Mutations of a minibinder against a DUF1307 protein

The target, a DUF1307 domain-containing protein from Erysipelotrichaceae: MKKKMVMFCMVLLLAACQGSAKDKNVSCEFDSGASGVTEKVDVTYDSDKKVKSLIVSQEAALADYLFEDYEVKELEQLYKDKYVNPNKKQEGLTFDISVDEKAKKLSVKVEVDTSKVSEADMTELGLNDFKKVDDLVKGLKANNYTCGKIK

The starting design, an 82-residue minibinder: NSAEDEEDGILFSNREFVTFQGELALDKLEKDAEDNPEIKALLDEAIEALEAYANGEITYDQFKEKFDPLYAAVQAKRAAQQ

Structure prediction before any mutation:
């Protein structure tokens, strides 16, 4: 009875400890300057510093003259066709492309599930050292991103 | 205005982003060049400049020097036709 109850409590305690672990975040930002393109990489990582997910965001100014000749939905589709390849699986990648006509702005967001994404697709994104947060942040800093601290 | 002032991001290089936006703009301006020799000449120069920019041969500012006169001429033509 006591030995059986102790083993049951040990199993529950291990499960409870695992369930209370919290993910951490770090952000890296890039500003192109003259061209008006900004990029952000939001990294979610675990207590072992393994990267769980990424959000890669780009914002860019769109010239006023595009809106004279193109509809918003047309621009969104043209930019979507540029990023999304219908002949590839692109597993673990979720693209969100939007055009804000009032702000004259393109927003591109790529959500990355690191448990599904291929190394080839990550290399295509320029993020081939993505599995450990320290390596990822080091690579981004080498490409002129400014990053927060890893905790 | 050197190429050293331009930096590339991960998703699109600045050069690729500007090139694609330029391609979209120039594609729509081809219609304005029909039967307008001045606009046609400016369009041909802007297309050549965009290709040079895409290949890293000129800066963004040098591309704008060729594009901006084309756009101004097209806007003047469109306003006169209203």
């Amino acid at each position: 009875m006591k030995k059986k109850m102790v083993m049951f409590c040990m199993v529950l305690l291990l499960a409870a400890c695992q369930g209370s672990a919290k993910d951490k975040n770090v952000s890296c930002e890039f500003d192109s300057g003259a061209s008006g393109v900004t990029e952000k990489v939001d990294v979610t990582y675990d207590s072992d510093k393994k990267v769980k997910s990424l959000i890669v965001s780009q914002e860019a100014a769109l010239a006023d003259y595009l809106f004279e000749d193109y509809e918003v939905k047309e621009l969104e589709q043209l930019y979507k066709d540029k990023y999304v390849n219908p002949n590839k699986k692109q597993e673990g990648l979720t693209f969100d492309i939007s055009v804000d006509e009032k702000a004259k702005k393109l927003s591109v967001k790529v959500e990355v599930d690191t448990s599904k994404v291929s190394e080839a697709d990550m290399t295509e994104l320029g993020l081939n050292d993505f599995k450990k947060v320290d390596d990822l942040v080091k690579g981004l800093k080498a490409n002129n991103y400014t990053c927060g601290k890893i905790k | 205005n050197s190429a050293e002032d331009e930096e590339d991001g991960i998703l699109f290089s600045n050069r690729e982003f500007v090139t694609f936006q330029g391609e979209l703009a120039l594609d729509k301006l081809e219609k304005d060049a029909e039967d307008n020799p001045e606009i046609k000449a400016l369009l041909d120069e802007a297309i050549e400049a965009l290709e040079a920019y895409a290949n890293g041969e000129i800066t963004y500012d040098q591309f704008k020097e060729k594009f901006d006169p084309l756009y101004a001429a097209v806007q003047a033509k469109r306003a006169a036709q209203q």

The site spanned strands, helices and loops of the target. A binder loop bearing Ile10, Leu11 and Phe12 lay by target strand residues Glu39, Val56, Gln58 and Val110. The binder's second helix ran past target Leu66, Tyr70, Leu78 and Tyr79, and its fourth helix met target Tyr65, Glu68 and Asp69. All structures and binding outcomes here were computed, not measured. Each mutant was made from the best design so far and compared with it.

The mutation D8G was predicted to improve binding and was carried forward. Binder Asp8, in the loop, had only grazed target Phe30, and glycine made little contact either. Nearby, however, the binder backbone gained hydrogen bonds, from Gly9 to target Glu39 and from Leu11 and Phe12 to target Gln58. Glycine may have let the loop settle against the strands, while also removing a negative charge near the target's glutamate.

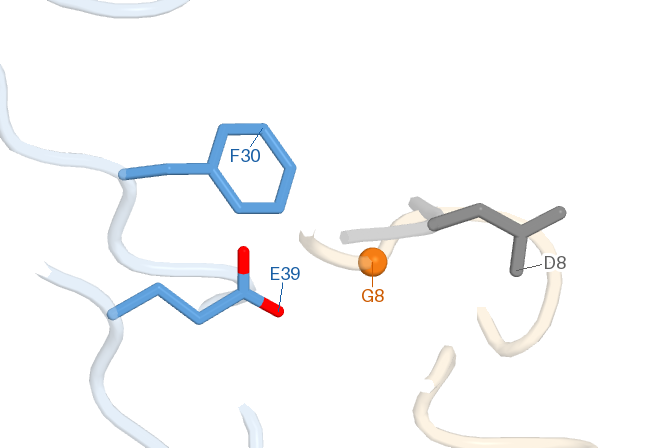
D8G, with the old side chain in gray, the new residue in orange, and target Phe30 and Glu39 in blue. Here and below, any dashes link polar atoms that lie close in one sampled model; the text goes by what most predictions agree on, which may be fewer bonds.

L24Q, in the second helix, was expected to reduce affinity and was dropped. Binder Leu24 had rested against target Tyr70 and Tyr79. Glutamine kept the backbone hydrogen bond to Tyr70 but exchanged the Tyr79 contact for target Leu78. A polar amide probably suited this largely nonpolar patch less well than leucine did.

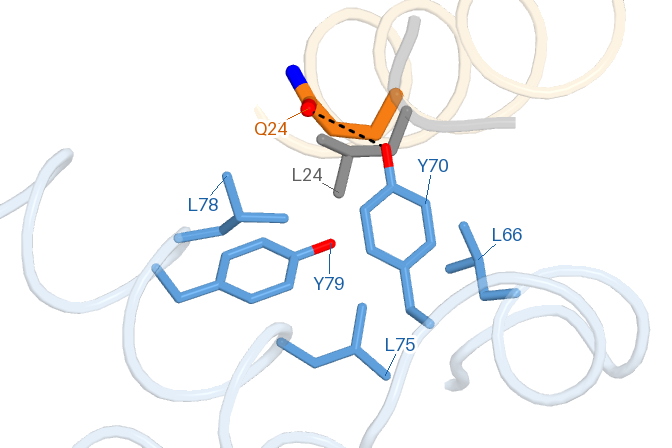
L24Q among target Leu66, Tyr70, Leu75, Leu78 and Tyr79.

With Q21F, in the same helix, predicted affinity decreased, so glutamine stayed. Binder Gln21 had formed a hydrogen bond to the backbone of target Ala63. Phenylalanine reached target Leu62, Leu66, Tyr79 and Leu106 but could not supply that bond. The added nonpolar contact apparently did not repay the loss of a partner for the target backbone.

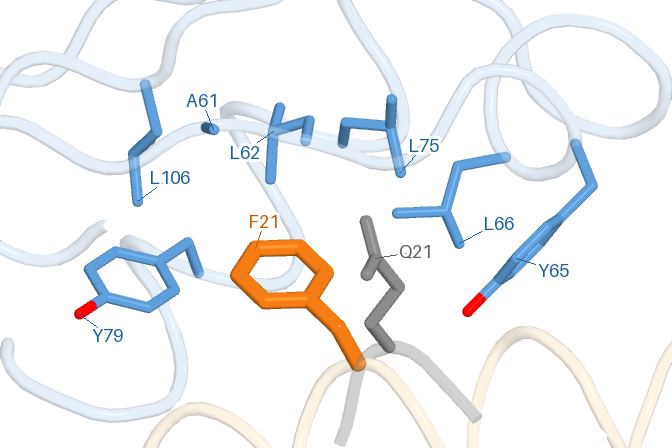
Q21F with target Leu62, Leu66, Tyr79 and Leu106.

The loop mutation I10G left predicted affinity about the same and was not kept. The contacts of binder Ile10 with target Val56, Leu125 and Leu127 disappeared, while its backbone hydrogen bond to target Tyr145 survived. New hydrogen bonds from binder Glu4 and Asp5 to target Ala34 may have offset the loss.

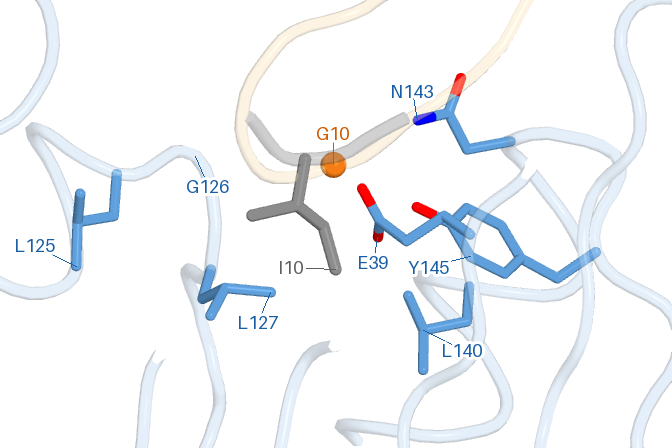
I10G beside target Glu39, Leu125, Leu127 and Tyr145.

The double mutant I10Y and R78G was predicted to impair binding severely and was rejected. The binder shifted on the target, and neither new residue held a lasting contact. Binder position 10 lost its nonpolar neighbors and its bond to target Tyr145, and the fourth helix lost the salt bridge from binder Arg78 to target Asp69. Tyrosine may have been too bulky, or the salt bridge may have steadied the complex, but the two effects could not be separated.

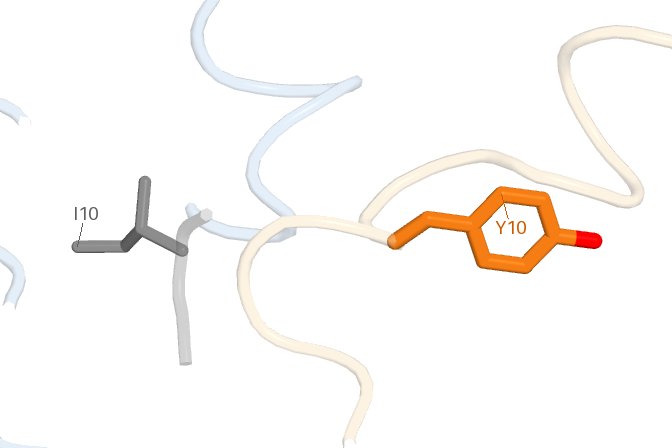
I10Y, with the old binder laid onto the new pose and no target residue near enough to draw.

F67G, in the fourth helix, was expected to leave affinity largely unchanged and was set aside. Binder Phe67 had leaned on target Tyr65, which glycine did not reach, and binder Tyr71 lost its hydrogen bond to target Glu68. Both interactions therefore seemed dispensable in this design.

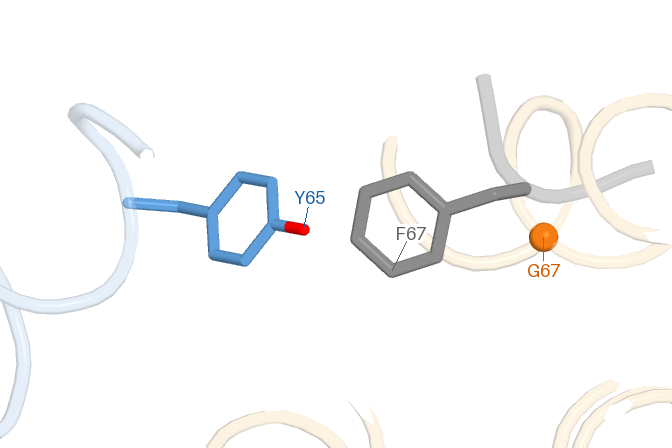
F67G next to target Tyr65.

L29Y, in the second helix, was expected to enhance affinity, and it joined D8G in the best design so far. Binder Leu29 had brushed target Asp69, and tyrosine made only glancing contact with Asp69 and target Tyr65. Elsewhere, binder Gln21 gained contact with target Tyr65, as did binder Tyr71 with target Glu68. The benefit may have been indirect, since the tyrosine's own contacts did not explain it.

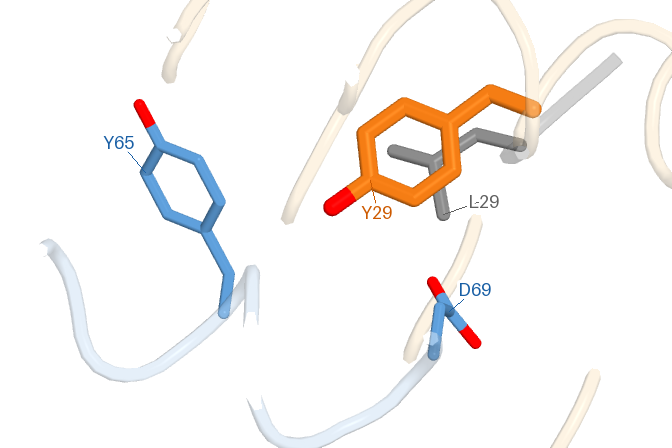
L29Y near target Tyr65 and Asp69.

Q21F, now made alongside binder Tyr29, was again predicted to impair binding and was discarded. The ring met the same target residues as before, and the hydrogen bond to the backbone of target Ala63 was again lost. The repetition supported the inference that this position needed a polar group despite its nonpolar surroundings.

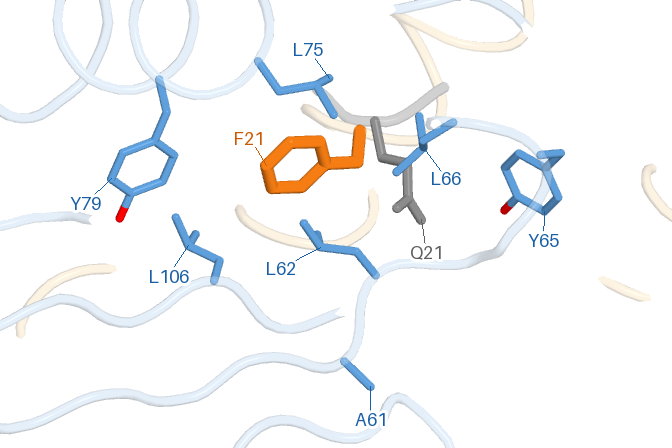
Q21F with target Leu62, Tyr65, Leu66, Tyr79 and Leu106.

D27E made no clear difference to predicted affinity and was not adopted. At this position in the binder's second helix, both aspartate and glutamate merely skimmed target Tyr70. The extra methylene group preserved the charge and found no new partner.

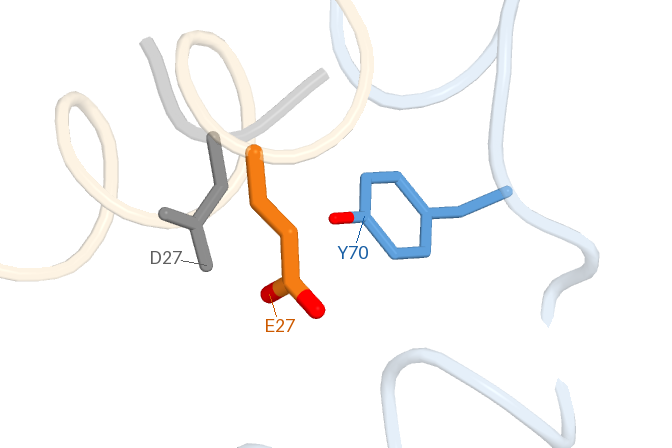
D27E beside target Tyr70.

When G9N and L11I were combined in the loop, predicted affinity held about level, and neither was retained. Binder Asn9, like glycine, touched the target only lightly. Binder Ile11 kept leucine's contacts with target Val56, Gln58, Val108 and Val110, along with the backbone hydrogen bond to Gln58. This valine-rich surface seemed to accept either aliphatic side chain.

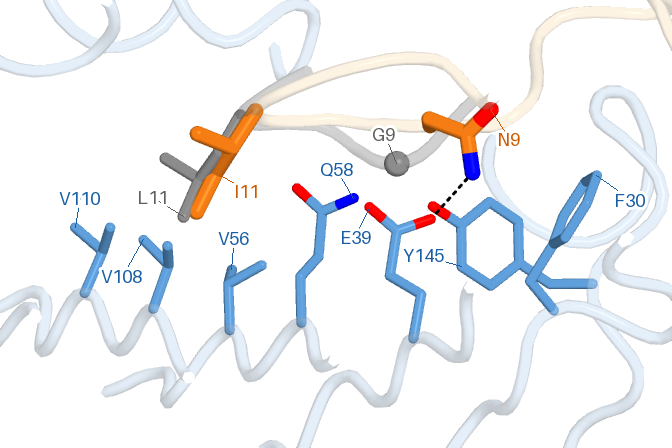
G9N and L11I with target Phe30, Glu39, Val56, Gln58, Val108 and Val110.

Pairing L11I with F17L was predicted to neither improve nor impair binding appreciably, and the best design so far stood. Binder Phe17, in the second helix, had contacted target Ala60, Ala61, Leu62, Tyr79 and Leu106, whereas leucine reached only Ala60. Binder Ile11 stayed against the valines, its backbone now bonded to target Glu39 and Tyr83 in place of Gln58. Either the aromatic ring had contributed little or the rearranged contacts made up for it.

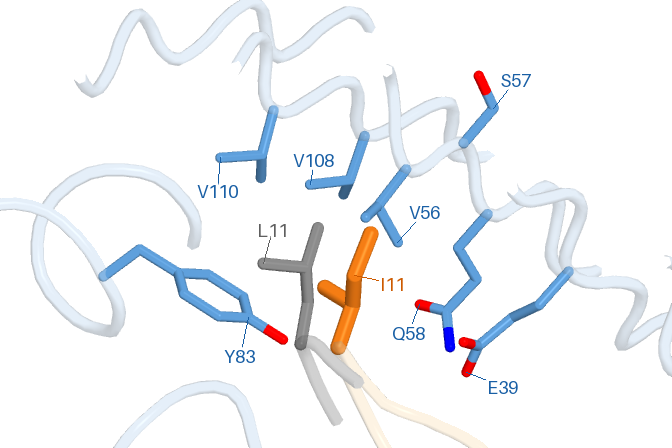
L11I among target Glu39, Val56, Gln58, Tyr83, Val108 and Val110.

With F17Q and V18L together, predicted affinity increased, and both were carried forward. Binder Gln17 lay against target Val37, Ala60 and Tyr79 and formed hydrogen bonds to target Gln58 and Tyr79, which a phenyl ring cannot make. The binder loop also gained backbone bonds, from Leu11 to target Glu39 and from Phe12 to target Tyr83. Binder position 18 had no persistent target contact as valine or leucine. Satisfying polar groups within the interface was a plausible explanation, but neither mutation was tested alone, and leucine, which favors helices more than valine does, may also have helped.

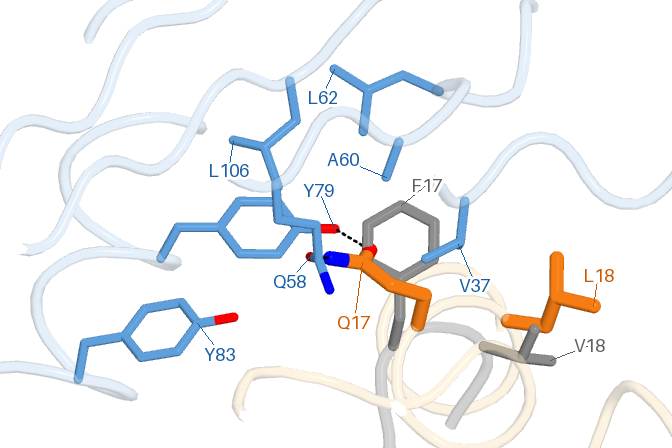
F17Q and V18L with target Val37, Gln58, Ala60, Tyr79 and Tyr83.

I10L was expected to have little effect on affinity and was left out. Like binder Ile10, leucine made backbone hydrogen bonds to target Glu39 and Tyr145 and touched target Val56 and Leu127, although its other contacts differed. Together with the glycine mutant, this suggested that the backbone mattered more here than the exact side chain.

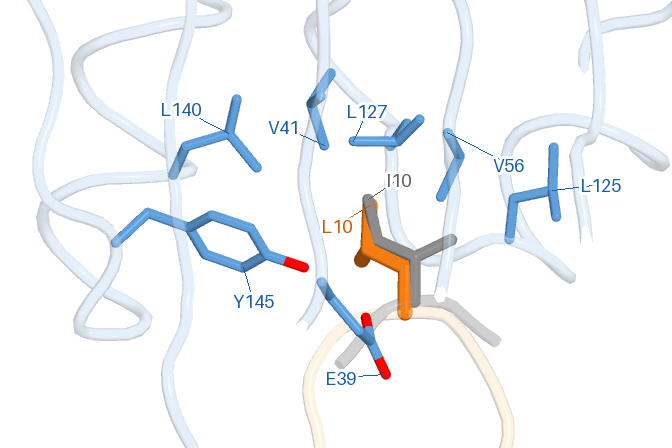
I10L among target Glu39, Val56, Leu125, Leu127 and Tyr145.

The mutant carrying L11Y and F12I was expected to reduce affinity and was dropped. Binder Leu11 had nestled among target Val56, Gln58, Tyr83, Val108 and Val110. Tyrosine gave up those contacts and the backbone bond to target Glu39, and scarcely met the target. Binder Ile12 remained against target Lys82 and Tyr83 but lost phenylalanine's contact with target Tyr79 and its backbone bond to Tyr83. The tyrosine was probably too large for leucine's place, though either mutation could have contributed.

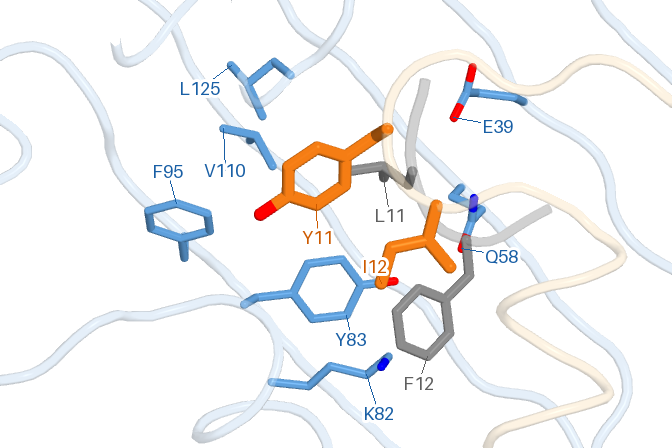
L11Y and F12I with target Glu39, Gln58, Lys82, Tyr83, Val110 and Leu125.

After E4T, in the first helix, predicted affinity was essentially unchanged, and glutamate was retained. Binder Glu4 had no stable partner on the target, and threonine only grazed target Ser32, as befitted a position at the margin of the interface.

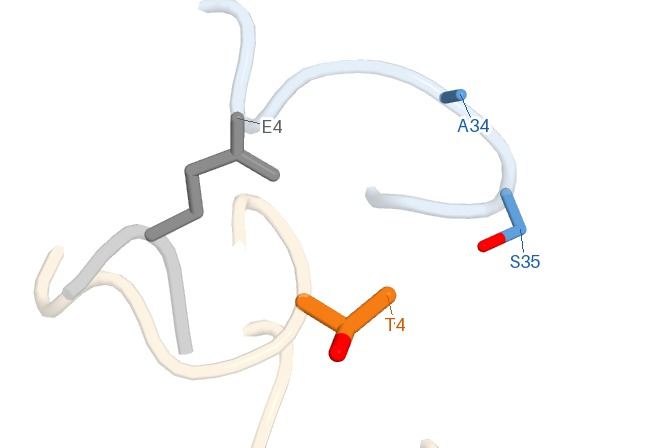
E4T near target Ala34 and Ser35, with the old binder laid onto the new pose.

L24W with Y29W was predicted to leave binding much as it was, and the pair was not kept. Binder Trp24 preserved the backbone bond to target Tyr70 and the contacts with Tyr70 and Leu78, trading target Leu66 for Tyr79. Binder Trp29 formed a hydrogen bond to target Asp69, which tyrosine had only brushed. Meanwhile, binder Phe12 lost its contact with target Tyr79 and its backbone bond to target Tyr83, so gains and losses may have cancelled.

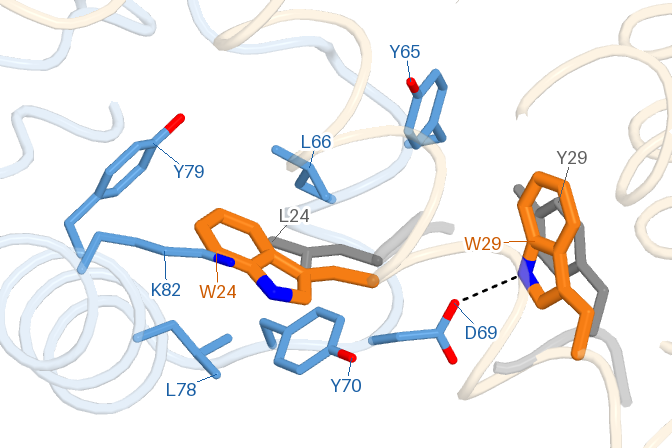
L24W and Y29W with target Tyr65, Leu66, Asp69, Tyr70, Leu78 and Tyr79.

The best design overall carried D8G, F17Q, V18L and L29Y. It was predicted to bind far better than the starting design, and its interface was modelled with confidence.

Its sequence: NSAEDEEGGILFSNREQLTFQGELALDKYEKDAEDNPEIKALLDEAIEALEAYANGEITYDQFKEKFDPLYAAVQAKRAAQQ

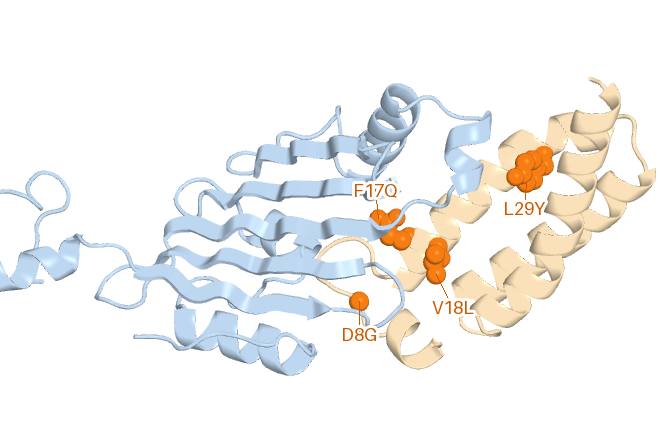
The whole final complex, with the target in pale blue, the binder in pale orange, and the side chains that differ from the start as orange spheres.

The predictions favored a binder whose loop residues 10 to 12 offered backbone hydrogen bonds to target Glu39, Gln58, Tyr83 and Tyr145. In that loop they preferred glycine to aspartate at position 8, accepted leucine or isoleucine at 11 against the target's valines, and retained phenylalanine at 12. In the second helix they favored glutamine at 17, tested with leucine at 18, facing target Gln58 and Tyr79; glutamine at 21 for the target backbone; a large nonpolar residue at 24 beside target Tyr70; and tyrosine over leucine at 29. Binder positions 4, 27 and 67 tolerated the mutations tried, and position 10 tolerated glycine or leucine. The changes to avoid, by these predictions, were phenylalanine at 21, glutamine at 24, and the pairs that put tyrosine into the loop, I10Y with R78G and L11Y with F12I.